Nanobody design against an oxidoreductase-like domain-containing protein from Gammaproteobacteria

Target sequence: MKPDTVTAMRGLITEVRNTMPFNLPAAALCAGPCRGCPKKLLEYLDQELEDWEQRLDNGEKPSLGDVSKFAKTCRRIHQALAANQLVEPL

Starting nanobody, numbered sequentially along the chain: EVQLLESGGGEVQPGGSLRLSCAASGFTGRVLVSSWYRQAPGKQREWVSVINLKGLTNYAESVKGRFTISRDNAKNTLYLQMSSLRAEDTAVYYCAKNVLTRIGGTLYNIQYWGQGTLVTVKP

Modelled complex:
């Protein structure tokens, strides 16, 4: 049985919170050439995680497109963090 | 079980030098980022320096040109070479490591901390 979209979105939120470097101060996010803006990307991601979690807690059911789009956003941010040597490449 | 142990702290005169070490043991995951922080009496802990996956470094503005972070991967040891020390550098210095660790099939970016080593720069 495939997980429903609520379960899929909560799983994605949990995985992102577990693996992204939200526990580094902004000053530690760039060493050497700073590619993109990891601080702003992590701030954006943190806000999106909180927003989706609150919407799910209020009973909203995300579409399959919502889950797919958010997963793609998370992968793009992961790639930007990897370009800054903060996480391993996917 | 991951353990981080700082050493090399002590008393030093202004303008002096110290080398801090952070020995790591019990690693079960991939170290992503290693950092030094410090906490002066009555102040919030502040970031001092970072070394990332490929060995690139950065420093807080207050210590640039005076402190150098480095590591010896074979010995699992992180270093902070401090020079031109000033009274405002007096603090407990902590090492921290962000480690990608698999627990029960799930990956976590876990930040581990040492217990700290005191550096005192005499007035």
């Amino acid at each position: 049985m495939k997980p429903d979209t609520v379960t899929a979105m909560r799983g994605l939120i949990t995985e992102v919170r577990n693996t992204m470097p939200f526990n580094l101060p902004a000053a530690a996010l760039c060493a050497g050439p700073c590619r993109g803006c990891p601080k702003k990307l992590l701030e954006y991601l943190d806000q999106e995680l909180e927003d989706w979690e609150q919407r799910l807690d209020n009973g909203e059911k995300p579409s399959l497109g919502d889950v797919s789009k958010f997963a793609k956003t998370c992968r793009r941010i992961h790639q930007a963090l990897a370009a800054n040597q903060l996480v391993e490449p996917l | 079980e991951v353990q981080l142990l700082e050493s090399g702290g002590g008393e030093v005169q202004p303008g002096g030098s110290l080398r801090l070490s952070c020995a790591a043991s019990g690693f079960t995951g991939r170290v992503l980022v290693s950092s030094w922080y410090r906490q002066a009496p009555g102040k919030q802990r502040e970031w001092v320096s970072v070394i990332n996956l490929k060995g690139l470094t950065n420093y807080a503005e207050s210590v640039k040109g005076r402190f150098t972070i480095s590591r010896d991967n074979a010995k699992n040891t992180l270093y902070l070479q401090m020079s031109s020390l000033r009274a405002e550098d007096t603090a407990v210095y902590y090492c921290a490591k962000n480690v990608l660790t698999r627990i029960g099939g799930t990956l976590y970016n876990i930040q581990y901390w040492g217990q700290g080593t005191l550096v005192t720069v005499k007035p």

All structures and shifts in binding described here were computed from modelled complexes, and none was measured.

1. T57R was predicted to bind far more weakly than the starting design. The binder's T57, in CDR2, had only grazed target A31 and G32, and with arginine there the nanobody could not be placed reliably. A long, charged side chain may not fit beside this target loop, but there were no dependable new contacts to show it. The starting design remained the incumbent.

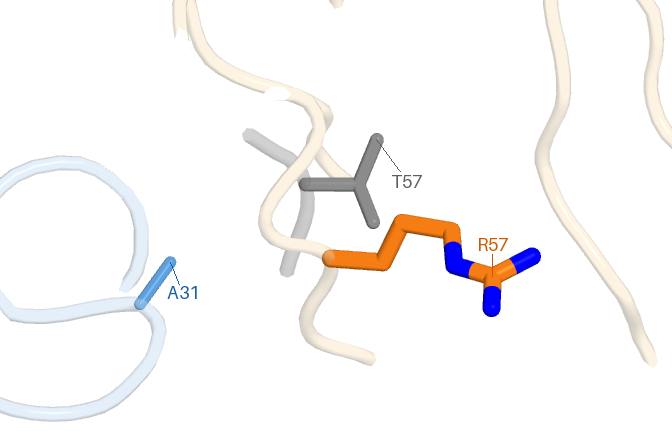
T57R beside target A31, with the old side chain in gray, the new one in orange and the target in blue. Only one of the repeated predictions is pictured each time, with dashes for its possible hydrogen bonds; the discussion ignores those that don't recur across predictions.

2. N52K raised predicted affinity and became the incumbent. In CDR2, the asparagine had rested against target Q85. Lysine kept that contact, reached target L86 and hydrogen-bonded to the backbone of target A28, L29 and N84, probably because its length brought the amine within range of their carbonyls. Binder K54 and G55 gained backbone hydrogen bonds to target Q85, while binder N58 lost its bond to target C30.

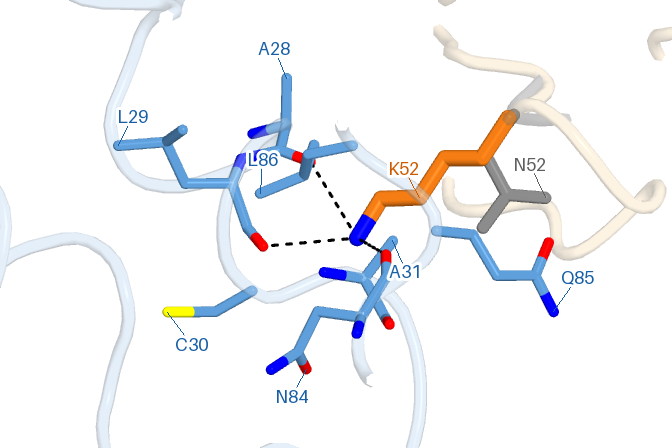
N52K with target A28, L29, N84, Q85 and L86.

3. R30N left predicted affinity about the same and was not kept. This CDR1 position traded a salt bridge with target E88 for a hydrogen bond and still lay against the glutamate. A neutral polar partner apparently served as well as a charged one.

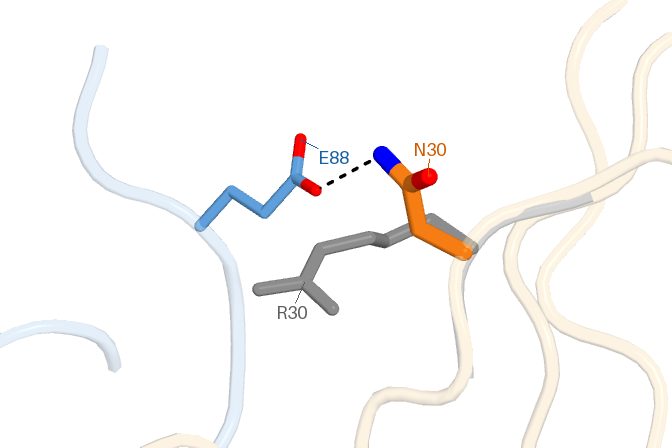
R30N beside target E88.

4. Y108L was neither favored nor disfavored by the calculation, so the incumbent stood. Leucine leaned on target N18 as the CDR3 tyrosine had, and binder L107 picked up contact with target T19. The aromatic ring and its hydroxyl seemed dispensable.

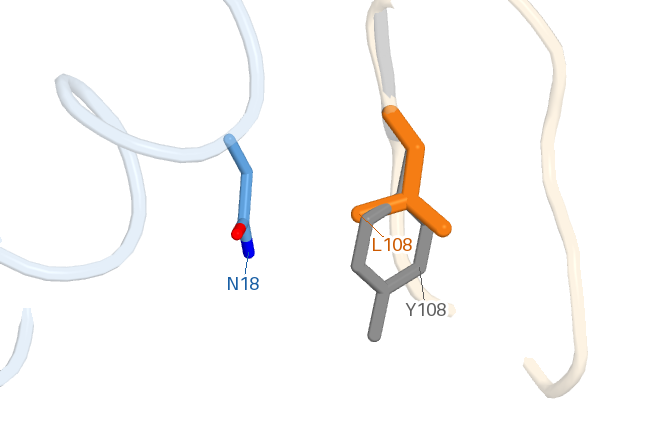
Y108L next to target N18.

5. K52R+N98L was strongly disfavored by the calculation. In CDR2, arginine kept lysine's bonds to the backbone of target A28 and N84 but missed L29. In CDR3, leucine replaced a hydrogen bond to target N23 with nonpolar contact against target P21 and L24. Leaving polar groups without partners may have been costly, though the share of each change was unknown. Neither was kept.

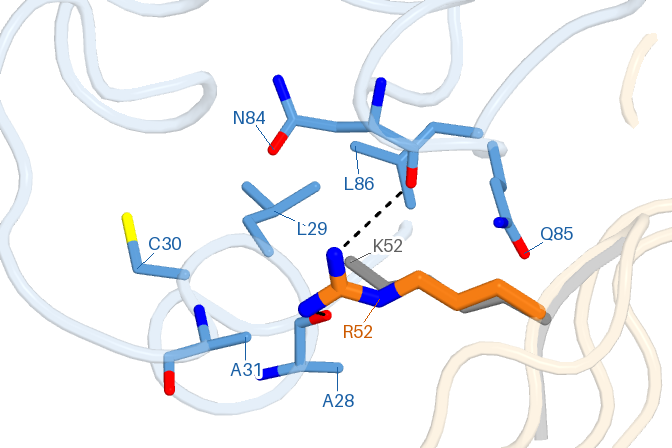
K52R with target A28, L29, N84, Q85 and L86.

6. V50L+Y108I was expected to hurt binding and was set aside. Both new side chains retained the old partners, target A28 for CDR2 position 50 and target N18 for CDR3 position 108. The losses lay elsewhere: binder V33 left target L86, and binder N109 lost its hydrogen bond to the backbone of target T19. Either change could have nudged its neighbors out of place.

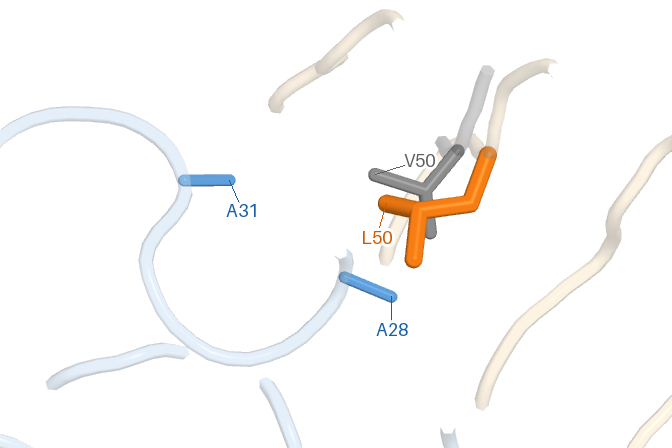
V50L near target A28 and A31.

7. L100N made predicted affinity fall sharply and was discarded. The CDR3 leucine had only brushed target T19, whereas asparagine met target V87 and E88 and bonded to the E88 backbone. Despite other gains, binder V33 and K52 both lost target L86, and binder L53 lost its main-chain bond with target Q85. The new contacts appeared to come at the expense of more valuable ones.

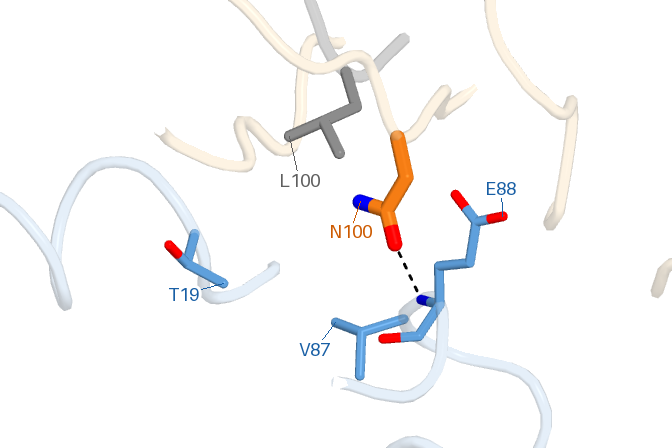
L100N with target T19, V87 and E88.

8. L32M was predicted to bind more weakly than the incumbent. Leucine in CDR1 had skimmed the target loop from Q85 to E88, and methionine settled more closely against V87 and E88 of that loop. The added contact did not explain the decline, and the change was dropped.

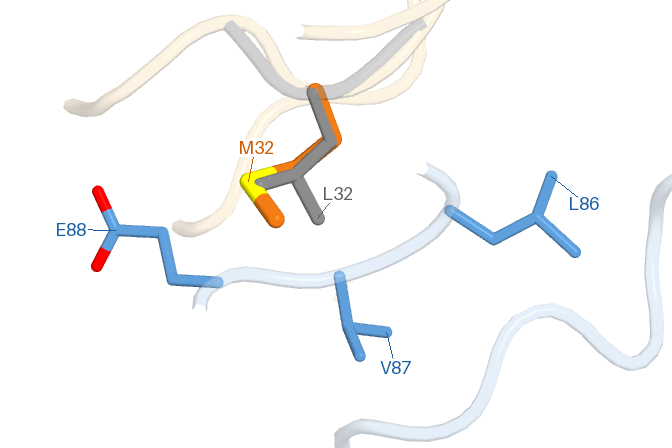
L32M beside target L86, V87 and E88.

9. L32I also lowered predicted affinity. Isoleucine turned leucine's light touch into firmer contact with target L86 and E88, but the adjacent binder V33 lost its hold on L86. Both replacements had pressed closer to this loop and fared worse, suggesting that leucine's shape suited the site better, so it stayed.

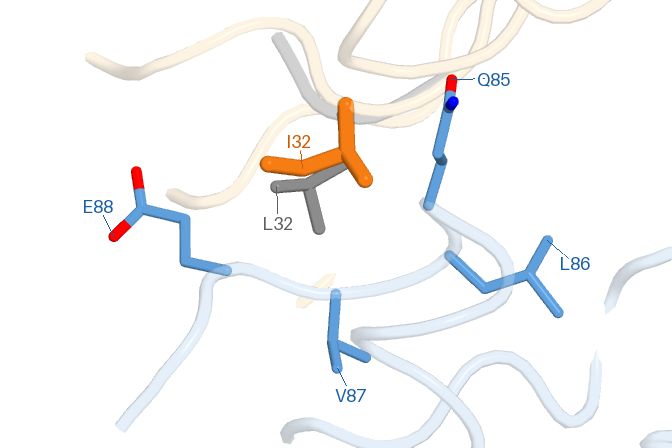
L32I along target Q85, L86, V87 and E88.

10. L53D was expected to hurt binding severely and was rejected. The CDR2 leucine had lain against target Q85 and E88, with a hydrogen bond between its main chain and that of Q85. The mutant gave no trustworthy bound arrangement. Aspartate removed nonpolar surface and would put a negative charge near the target's glutamate, either of which could account for the result.

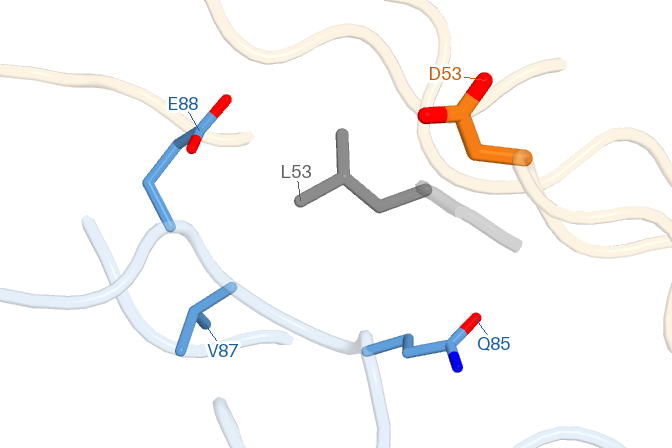
L53D with target Q85, V87 and E88.

11. L53I+Q111M was predicted to bind more tightly, and both changes entered the incumbent. Isoleucine preserved the main-chain bond with target Q85 and extended leucine's contacts to target L86 and V87. In CDR3, methionine kept glutamine's contact with target N23 and added L24. Each reached more nonpolar target surface, a plausible source of the gain, but neither could be credited alone.

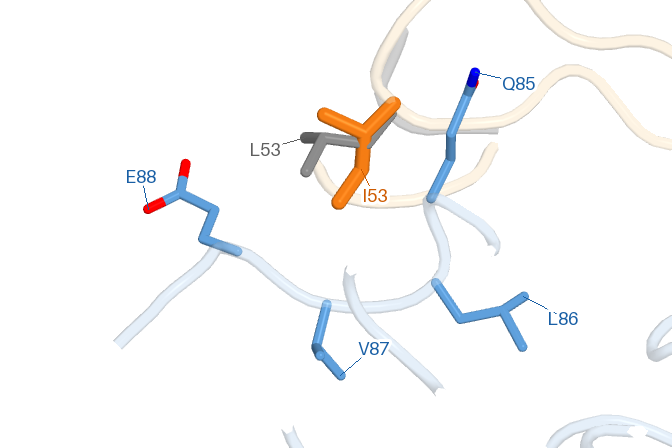
L53I along target Q85, L86, V87 and E88.

12. V50I was favored by the calculation and carried forward. Like valine, isoleucine at this CDR2 position hardly reached target A28. Elsewhere, binder L32 gained contact with target E88 and binder N58 bonded to the backbone of target A31, while binder K52 lost its bond to target L29. The benefit was probably indirect, with the larger side chain adjusting how its neighbors sat.

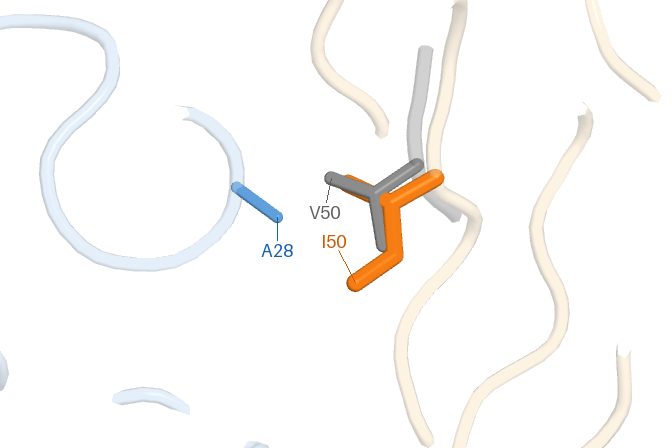
V50I near target A28.

13. L56F+N98V caused a steep fall in predicted affinity, and the incumbent stood. In CDR2, phenylalanine lay against target G32 and P33, but the backbone bond from position 56 to target Q85 disappeared. In CDR3, valine could not reproduce asparagine's hydrogen bond to target N23. Both mutants that removed N98 thus fared very poorly, which hinted that this bond mattered, although each carried a second change.

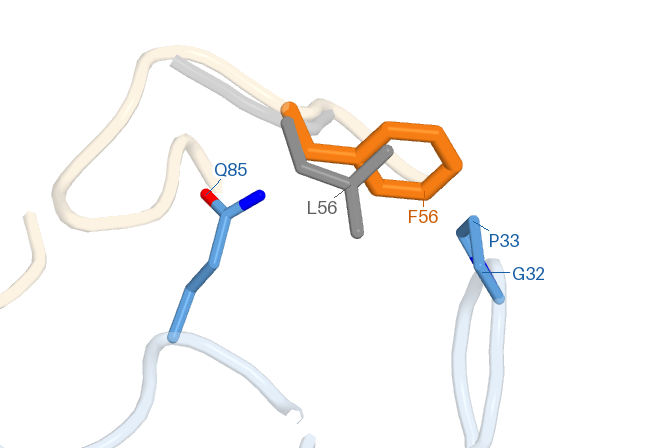
L56F with target G32, P33 and Q85.

14. V33L+I50V was predicted to bind much more weakly and was not adopted. Leucine in CDR1 touched target L24 and L86 as valine had, while the restored binder V50 made no lasting target contact. Binder I53 lost its main-chain bond with target Q85, and binder L32 and M111 lost target E88 and N23, respectively. Undoing V50I likely explained part of the drop, and crowding at position 33 may have added to it.

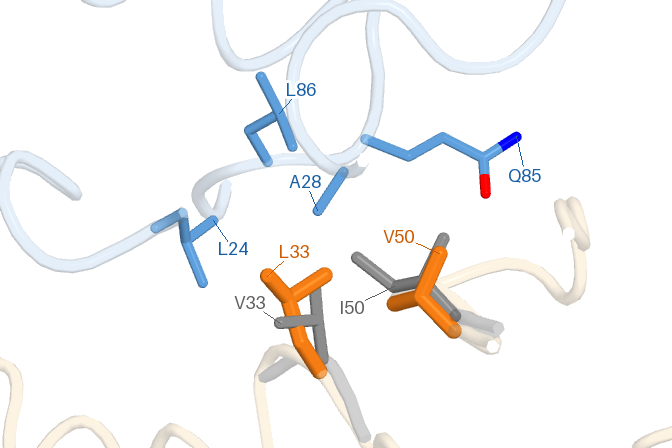
V33L+I50V with target L24, A28, Q85 and L86.

15. M111G was disfavored by the calculation, so methionine stayed. It had covered target N23 and L24, whereas glycine scarcely reached N23, and binder N109 lost its backbone bond to that residue. A side chain here appeared useful both for contact and for steadying CDR3, which glycine would make more flexible.

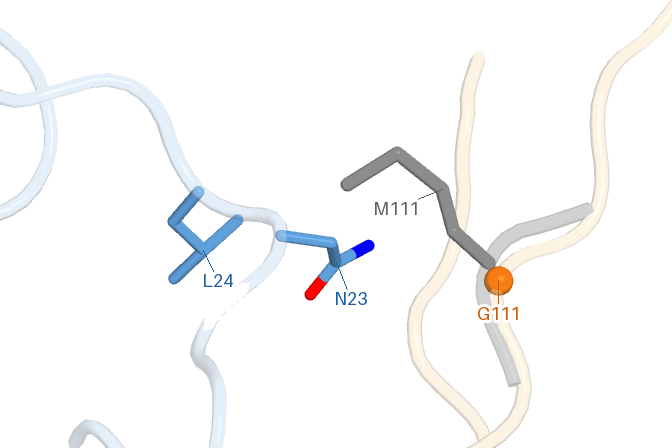
M111G beside target N23 and L24.

16. I50M was predicted to bind about as tightly as the incumbent. Methionine reached target L24, where isoleucine had only grazed target A28, but the new contact brought no clear advantage. The position seemed to accept more than one nonpolar shape, and isoleucine was retained.

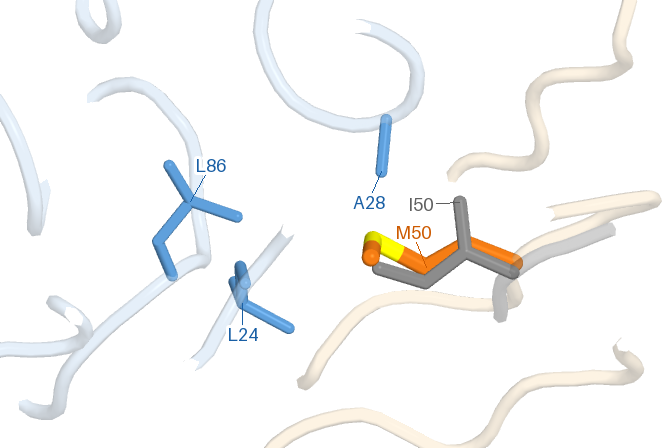
I50M with target L24, A28 and L86.

17. L107Y+I110L was expected neither to help nor to hurt and was not kept. Before and after, binder position 107 only skirted target N18 and T19, and position 110 did the same at target N23. Binder N58 lost its bond to the backbone of target A31 without evident net cost. These CDR3 side chains were probably too peripheral to matter much.

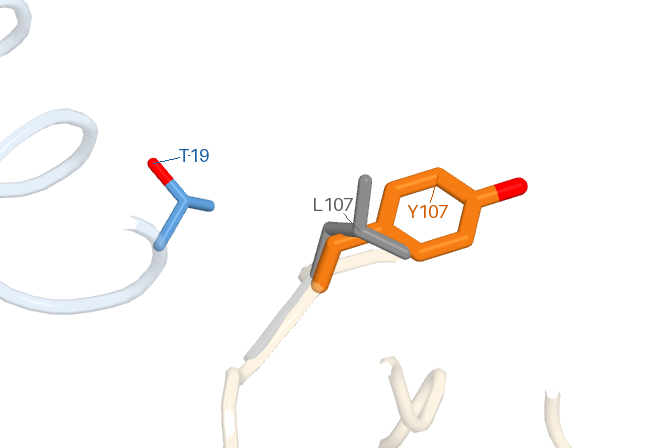
L107Y near target T19.

18. L56S+N109Y lowered predicted affinity greatly and was dropped. Serine kept the CDR2 backbone bond to target Q85, but neighboring binder G55 lost its own. In CDR3, tyrosine preserved the backbone bonds to target N18 and N23 and reached target P21, L86 and V87, yet gave up asparagine's bond to the backbone of target T19. The wider reach apparently did not repay the lost bonds, though either change could have been responsible.

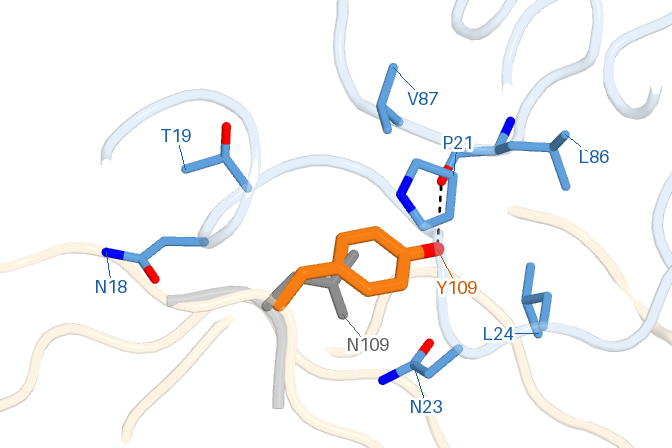
N109Y among target N18, T19, P21, N23, L86 and V87.

19. K52G+M111V was predicted to bind more weakly, leaving the incumbent in place. Glycine gave up lysine's bond to the backbone of target N84 and its contact with L86, and hardly touched target Q85. Valine kept target N23 but fell short of L24. Binder I50 and L56 gained contact with target L24 and Q85, respectively, which seemingly could not make up for the two shortened side chains.

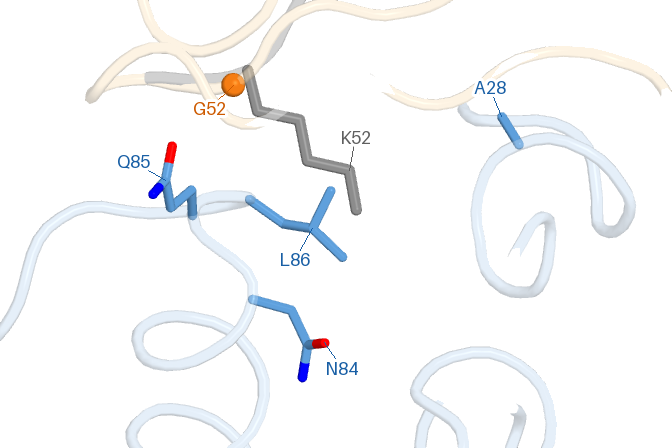
K52G with target A28, N84, Q85 and L86.

The best design was mutant 12, which carried V50I+N52K+L53I+Q111M. It was predicted to bind far more tightly than the starting nanobody, and its interface was modelled with confidence.

Final sequence: EVQLLESGGGEVQPGGSLRLSCAASGFTGRVLVSSWYRQAPGKQREWVSIIKIKGLTNYAESVKGRFTISRDNAKNTLYLQMSSLRAEDTAVYYCAKNVLTRIGGTLYNIMYWGQGTLVTVKP

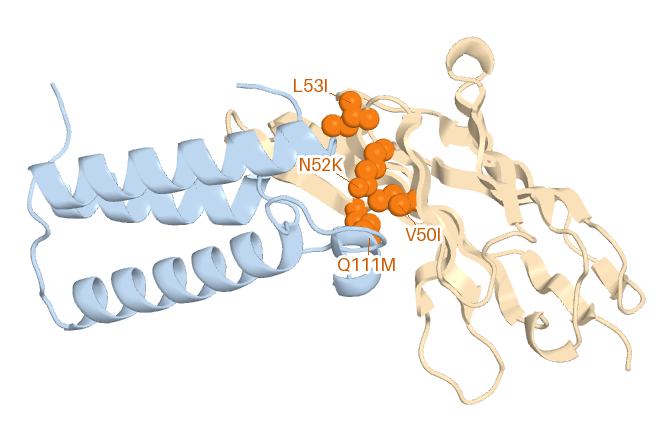
The final complex, with the target in pale blue, the binder in pale orange and the side chains that differ from the start as orange spheres.

The predictions favored a binder whose CDR2 gripped the target from N84 to E88. Lysine was the preferred residue at binder position 52, where it reached the target backbone. Position 53 suited a nonpolar side chain, isoleucine in the best design, and the main chain of binder residues 53 to 56 hydrogen-bonded to target Q85. Isoleucine or methionine served at position 50. In CDR1, the calculation preferred L32, and the best design kept V33 against target L24 and L86. Framework Y37 and W47 covered the target around P25 but were never varied.

On the target stretch from N18 to L24, the favored designs kept binder N98 and N109 as compact hydrogen-bonding partners, with the long, nonpolar M111 reaching target L24. The case for the two asparagines rested on double mutants. Binder positions 30, 107 and 110 tolerated the changes tried, and 108 accepted leucine.

The calculation disfavored aspartate at binder position 53, arginine at 57, asparagine at 100, glycine at 111, and methionine or isoleucine at 32. Extra contact alone was a poor guide: several mutants touched new parts of the target and still lost predicted affinity, often while giving up hydrogen bonds to target Q85 or N23, or contact with target L86.